A tyrosine stands on a loop of this site, its polar tip and aromatic ring next to a helix lined with leucines and a phenylalanine. It belongs to the target, the heme ABC exporter ATP-binding protein CcmA from Myxococcota, or possibly one domain of it. All structures and binding effects described here are predicted, and none is measured.

Target: MVGEVTPLELCGIGKRFGRLSVLRGVDLRVDAGEVVGLIGANGSGKTTLLGIAVGLLPPTEGHRRLGGHDAPSVRLEQRQRIAFVTHTTQLYPRLTARENMRLFAELRRAAGAESEPAEPLLRRLGLHDAADRLVGTFSRGMQQRLALARALMGRPELLLLDEPFTALDRPGRQRLAEVLLEERDRGLAVLLSSHDYDAVVSVTSRVVLLEGGRLCGQVRREDAQDALDYRDQVSRLGLLQAAGGEEAAHA

Starting design, an 86-residue minibinder: MDPDFYIDRELLKEVAKIVKRVKRGIKDDETMKMRDAPKEMLKAVKFLIALVDDDDDDDDDDPEFFEERYKVYQDLHYLLIFKPPR

The predicted pose of the binder on its target:
Amino acid sequence: MVGEVTPLELCGIGKRFGRLSVLRGVDLRVDAGEVVGLIGANGSGKTTLLGIAVGLLPPTEGHRRLGGHDAPSVRLEQRQRIAFVTHTTQLYPRLTARENMRLFAELRRAAGAESEPAEPLLRRLGLHDAADRLVGTFSRGMQQRLALARALMGRPELLLLDEPFTALDRPGRQRLAEVLLEERDRGLAVLLSSHDYDAVVSVTSRVVLLEGGRLCGQVRREDAQDALDYRDQVSRLGLLQAAGGEEAAHA
Amino acid sequence: MDPDFYIDRELLKEVAKIVKRVKRGIKDDETMKMRDAPKEMLKAVKFLIALVDDDDDDDDDDPEFFEERYKVYQDLHYLLIFKPPR
């Protein structure tokens, strides 16, 4: 394993909101240079798990480690190494793409943090020719790629993505996947949630199923014969959640 | 409802200071819309401060209510990386 330090470890994570138990004993590691896909039905706890992983939500039980450090509270140094992109991108639609990137760079500078230059990132994400257009004119896929470009300005070690492929057309999914694989090869650790099995299999090294607040199964790319077999295994894992009645051996 | 909240009032105050610094630095910007973004950020930070100050001791928090608070935090995550070093 490159490096002795794991960017993300979730150890025995439980979460309750009042009497409602949403997560139950979740153990998950995401290593440098690994892309992990998290699948599960709406309400299975995926958003809650991502919120705990990014440090916006404390667990009820268990603990999170970031870069080998316990992080029961959010630390500035760990925050600067984590990026979180949701399907609600929080971009400023009355600003151009270049202006959105400039605003974020100014925020980082005012905080004493360094930023990667915006122009190469806009180019990598296929936004160079649209850089002076207002974001309000962007397709959903263009907005998602701009949000990713903004996230990459901080050179994160861990990238968390909530439904990053939703509402993207095939070229948009391909562009996003290409960038994620490039960042994986540079050592970025990625945890993403998705309902799009084709997109998931194209970028992930493994997929885990979250069902009833528990991780109930896993499929690894290295254990599959080829991409089609991997896709079939991931689909069968997803059918386990759709069947719902098996209770996944309640384990 | 959530006494163990990770984002605290002091972190949000530091974020507000950073946003105000950016707002001042953009005062001669090329467009009025560039100046408005820090104002919107400050409103969102004040909303989060109000949420943190709301000490609601209902340990049976409605998941839908928490998800709405959580969406606000997700939208502001990029601001929360700006806490100054010690």

Step 1 makes the binder swaps D4→W and D75→N. D4, in a loop, grazes the target's P58, while D75, in helix 3, rests against its Q90. Where should this variant rank against the starting design?

Prediction: Level with it, so neither swap is kept. W4 lies against the target's R64 and N75 adds a hydrogen bond to Q90, but the new contacts bring no net benefit.

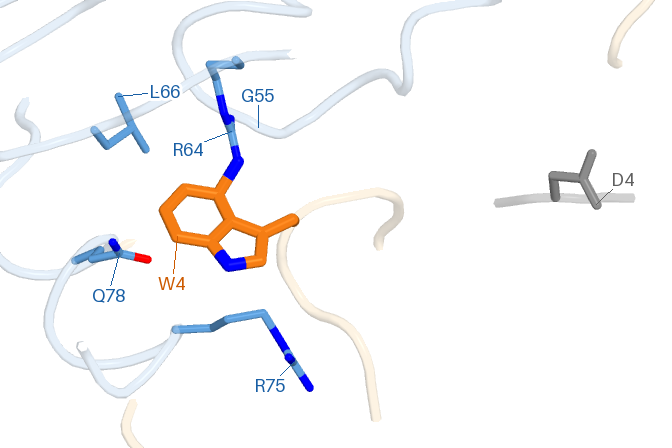
D4→W near the target's R64, L66 and R75, with the old binder laid onto the new pose; old side chains are gray, new ones orange and target residues blue. These views use one predicted model apiece and draw its polar contacts as dashes; the text goes by what most predictions agree on, which may be fewer bonds.

Step 2 tries P38→V in the binder's helix 2, where the proline only brushes the target's L103. What happens to predicted binding?

Prediction: It improves, and V38 is carried forward. Valine also just brushes L103, so the contacts do not explain the gain. Removing a proline may steady the helix, whose M34 and M41 face the target.

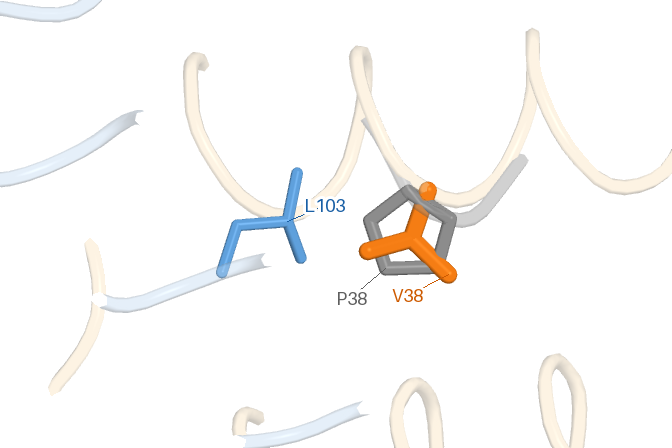
P38→V beside the target's L103.

Step 3 pairs the binder loop swaps D60→V and K83→Q. D60 skims the target's F17 and G18, and K83 skims its L76, Q80 and A111. Is this a gain or a loss?

Prediction: Seemingly neither, and both are dropped. V60 remains marginal. Q83 settles against L76 while the binder's P84 leaves it, which may be an even trade.

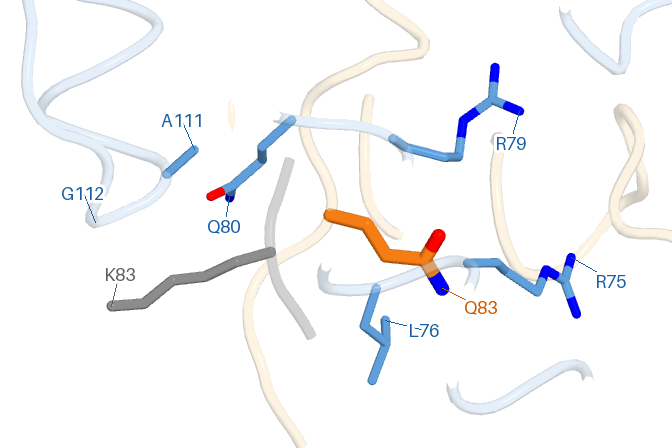
K83→Q among the target's L76, R79, Q80 and A111.

Step 4 lengthens acidic binder loop residues with D4→E and D61→E. In the best design so far, D4 lightly touches the target's A71, S73 and V74, and D61 its G18 and R19. Does this favour or disfavour predicted binding?

Prediction: It does neither, so the aspartates stay. E4 forms a salt bridge with the target's R75, and E61 remains peripheral. A charge pair on a loop may earn little because water competes for both partners.

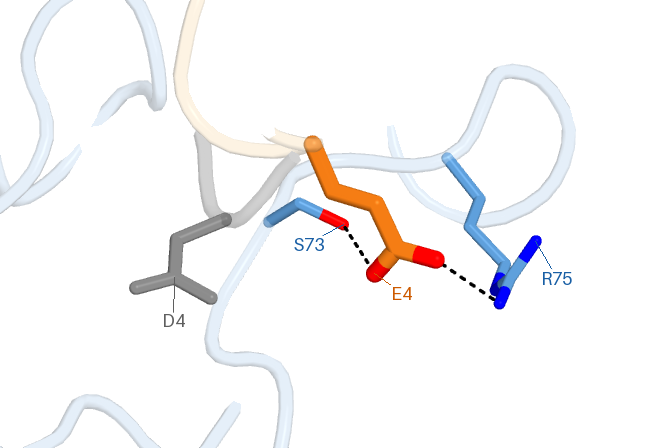
D4→E near the target's S73 and R75, with the old binder laid onto the new pose.

Step 5 combines F5→Y and F82→L. The binder's loop residue F5 sits against the target's P58, P59, R64 and A71, and F82, in helix 3, against its L107 and A111. Would this variant be expected to bind less well than the best design so far?

Prediction: No, it would bind better, and both swaps are kept. Y5 adds the target's G55 to its neighbours. L82 adds the target's F104 and R108, and its backbone hydrogen-bonds to Q80. Leucine may fit this largely hydrophobic patch better than a rigid ring, though either swap could be responsible.

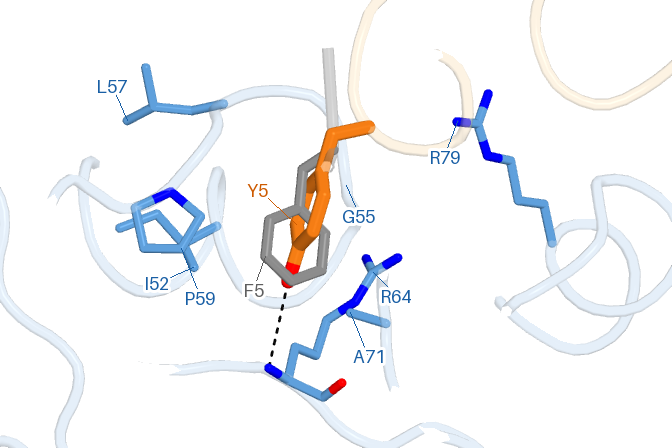
F5→Y among the target's G55, P59, R64 and A71.

Step 6 makes M34→L in the binder's helix 2 and L80→V in helix 3. M34 lies along the target's E99 and L103, while L80 hardly reaches its L56. Is this an improvement or a regression?

Prediction: A regression, and both are discarded. L34 meets the target's L95 but gives up E99 and L103, and V80 only grazes its R79. Branched leucine may lack methionine's reach, although valine, a poorer helix former, could share the blame.

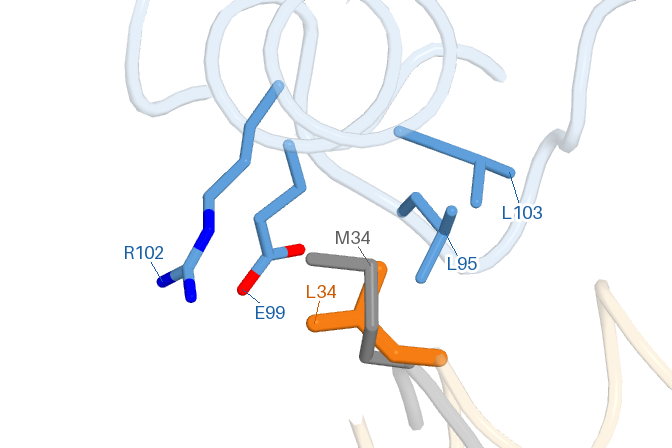
M34→L near the target's L95, E99 and L103.

Step 7 brings D36→E, H77→S and K83→A. The binder's D36, in helix 2, and K83 have no lasting target contact here, while H77, in helix 3, leans on the target's V54 and F84. Where should the variant rank against the best design so far?

Prediction: Above it, and all three are carried forward. The longer E36 reaches a salt bridge with the target's R94, and S77 keeps F84 but releases V54. The backbones of the binder's A83 and I81 now hydrogen-bond to the target's R79. Smaller side chains may let this stretch settle closer, but the credit cannot be divided.

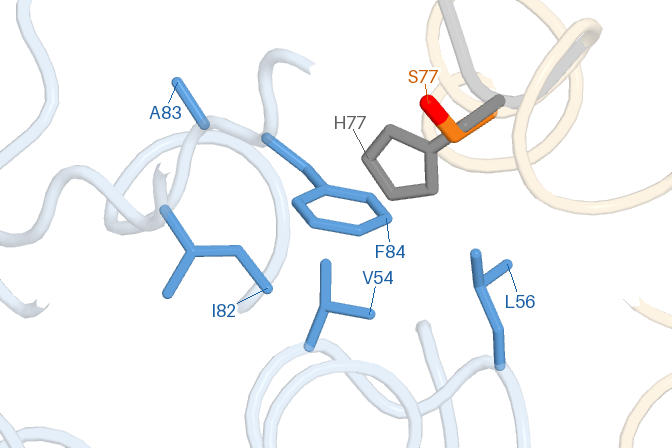
H77→S beside the target's V54 and F84.

Step 8 joins M34→L with Y78→P. The binder's M34 now spans the target's L95, E99 and L103. Y78, in helix 3, nestles among the target's Q90, F104 and R150 and hydrogen-bonds to Y92, the loop tyrosine. What happens to predicted binding?

Prediction: It gets weaker, and neither swap survives. L34 retains only L103, while P78 loses Q90 and the bond to Y92. Proline cannot replace the ring or hydroxyl and probably strains the helix, though L34 may also contribute.

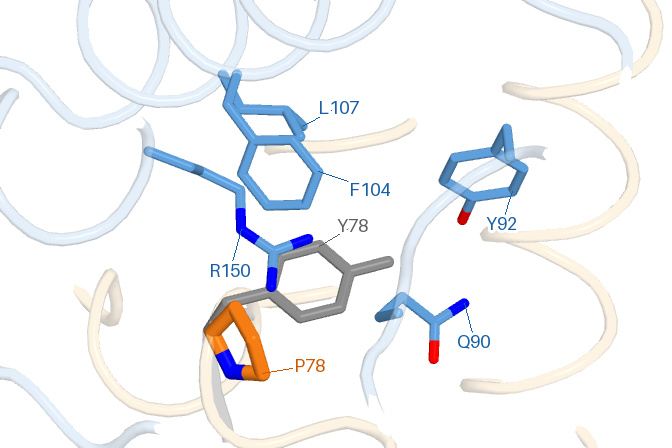
Y78→P among the target's Q90, Y92, F104 and R150.

Step 9 makes the binder swaps Y6→F, L11→Y and E36→Q. The loop residue Y6 covers the target's G55, L57 and P58, L11 in helix 1 has no regular partner, and E36 pairs with the target's R94. Is this a gain or a loss?

Prediction: Seemingly a wash, so none is kept. F6 loses its hold and the uncharged Q36 gives up the salt bridge, while Y11 rests on the target's R79 and hydrogen-bonds to it. Gains and losses may cancel.

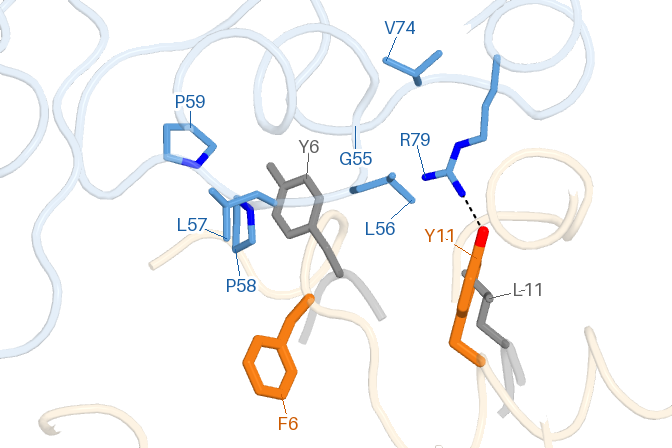
Y6→F and L11→Y near the target's G55, L57, P58 and R79.

Step 10 tries I81→D in the binder's helix 3. The isoleucine lies against the target's R79 and bonds to it through the backbone. Does the swap favour or disfavour predicted binding?

Prediction: It disfavours binding and is dropped. D81 only skims the target's R79, Q80 and I82, with no salt bridge despite the nearby arginine. A short, charged side chain probably suits this partly hydrophobic spot poorly.

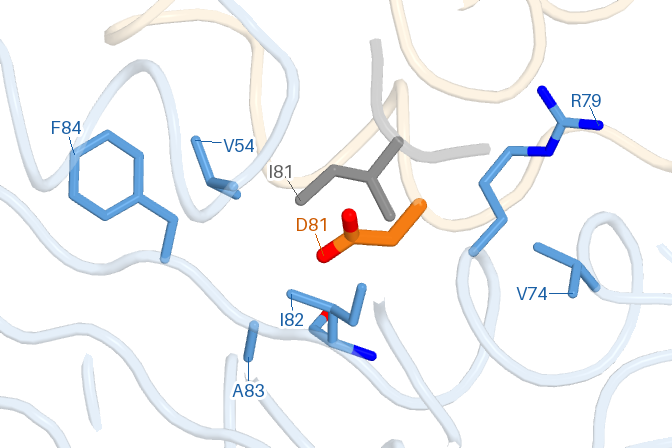
I81→D near the target's V54, R79 and I82.

Step 11 tries I81→V, trimming a carbon from that same binder side chain against the target's R79. Would this variant be expected to bind less well than the best design so far?

Prediction: Yes, less well, so I81 stays. Like aspartate, valine makes only glancing contact with the target's R79, Q80 and I82. Being hydrophobic is apparently not enough, and length seems to matter too.

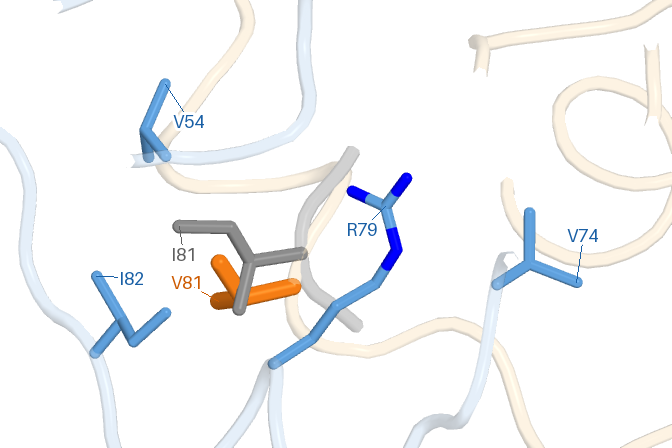
I81→V near the target's V54, R79 and I82.

Step 12 combines Q74→K and I81→P in the binder's helix 3. Q74 touches the target's F84, and I81 its R79. Is this an improvement or a regression?

Prediction: A regression, and both are set aside. K74 gains the target's T86 and a salt bridge with D162, while P81 leaves R79 for a backbone bond to Q80. Another short residue at 81 may outweigh the new charge pair, though lysine is not tested alone.

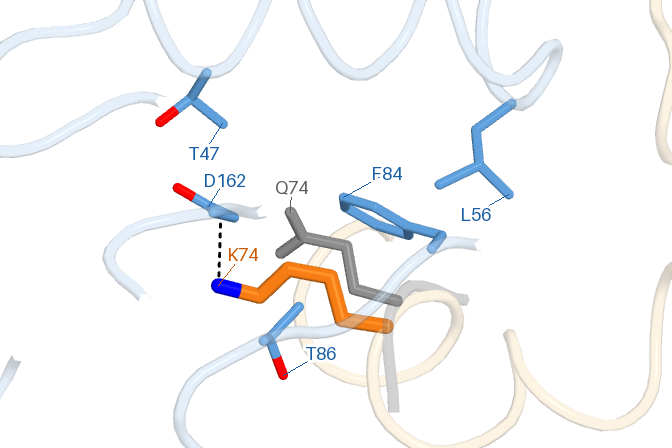
Q74→K near the target's F84, T86 and D162.

Step 13 pairs D75→K with I81→L in the same binder helix. D75 now hydrogen-bonds to the target's T88, and I81 still lies against its R79. Where should the variant rank against the best design so far?

Prediction: Above it, and both swaps are kept. K75 rests against the target's Q90 and hydrogen-bonds to it, including backbone to backbone. L81 loses the backbone bond to R79 but fits against the target's V54, R79 and I82. Leucine plausibly fills space that shorter residues leave empty, although K75 may supply some or all of the gain.

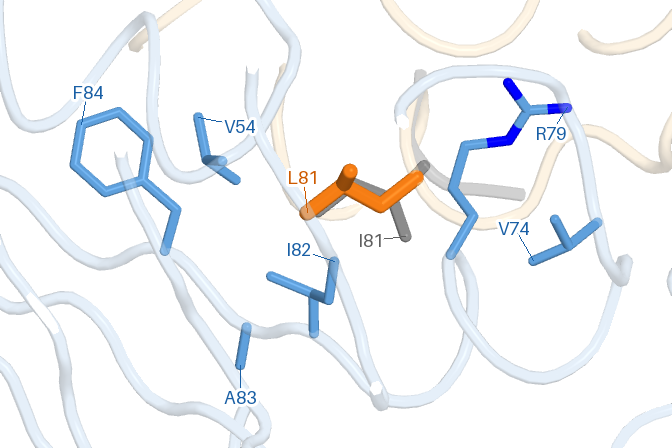
I81→L among the target's V54, R79 and I82.

Step 14 makes I7→M, K75→L and P85→L. The binder's loop residues I7 and P85 touch the target's L56 and L76 respectively, and K75 is bonded to its Q90. What happens to predicted binding?

Prediction: It gets much weaker, and all three are discarded. M7 keeps L56, L75 touches Q90 without hydrogen bonds, and L85 shifts to the target's R75 and R79. The binder's E36 also loses its salt bridge. The missing Q90 bonds and the loss of proline's rigidity are both plausible causes.

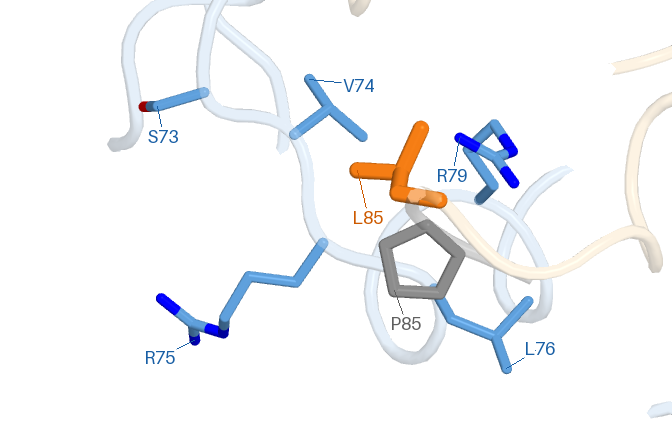
P85→L near the target's R75, L76 and R79.

Step 15 combines L79→V and P84→K. The binder's L79, in helix 3, meets the target's L107, and the loop residue P84 meets its L76. Is this a gain or a loss?

Prediction: Seemingly neither, so the best design so far stands. V79 keeps L107, and K84 keeps L76 while adding the target's R75. Preserving the hydrophobic contacts may be enough at these positions.

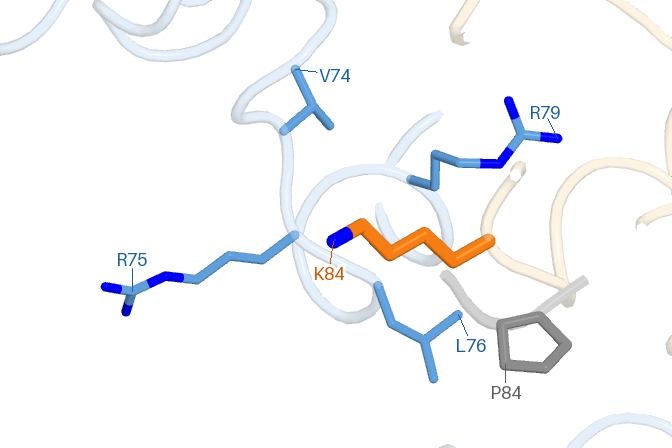
P84→K beside the target's R75 and L76.

The best design overall comes from step 13 and carries F5→Y, D36→E, P38→V, D75→K, H77→S, I81→L, F82→L and K83→A. It is predicted to bind far better than the starting design, with a confidently modelled interface.

Final design: MDPDYYIDRELLKEVAKIVKRVKRGIKDDETMKMREAVKEMLKAVKFLIALVDDDDDDDDDDPEFFEERYKVYQKLSYLLLLAPPR

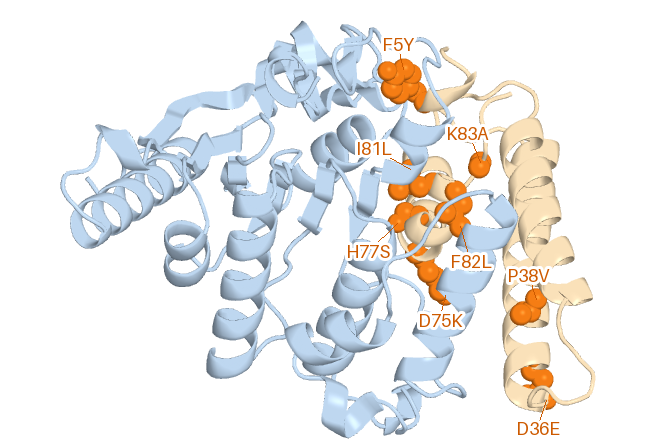
The final complex, with the target pale blue, the binder pale orange and side chains that differ from the start as orange spheres.

The predictions favour a binder that covers the target's hydrophobic surfaces and bonds to their polar edges. Helix 3 carries much of the interface: tyrosine at 78 to reach the target's Y92 and F104, leucine at 81 for its V54, R79 and I82, and leucine at 82 for its F104 and L107. They also favour lysine at binder position 75, bonded to the target's Q90, and small residues at 77 and 83, though these gains all come from combined swaps.

In the binder's helix 2, the predictions favour valine over proline at 38 and flexible methionine at 34, facing the target's L95 and L103. The binder's M41, F66 and Y70 supply further nonpolar contact but are never varied. Short side chains at 81 are the clearest thing to avoid, and proline at 78 and leucine at 34 or 75 appear only in variants predicted to bind worse. Extra contacts from the binder's loops, even a salt bridge, often leave predicted binding unchanged.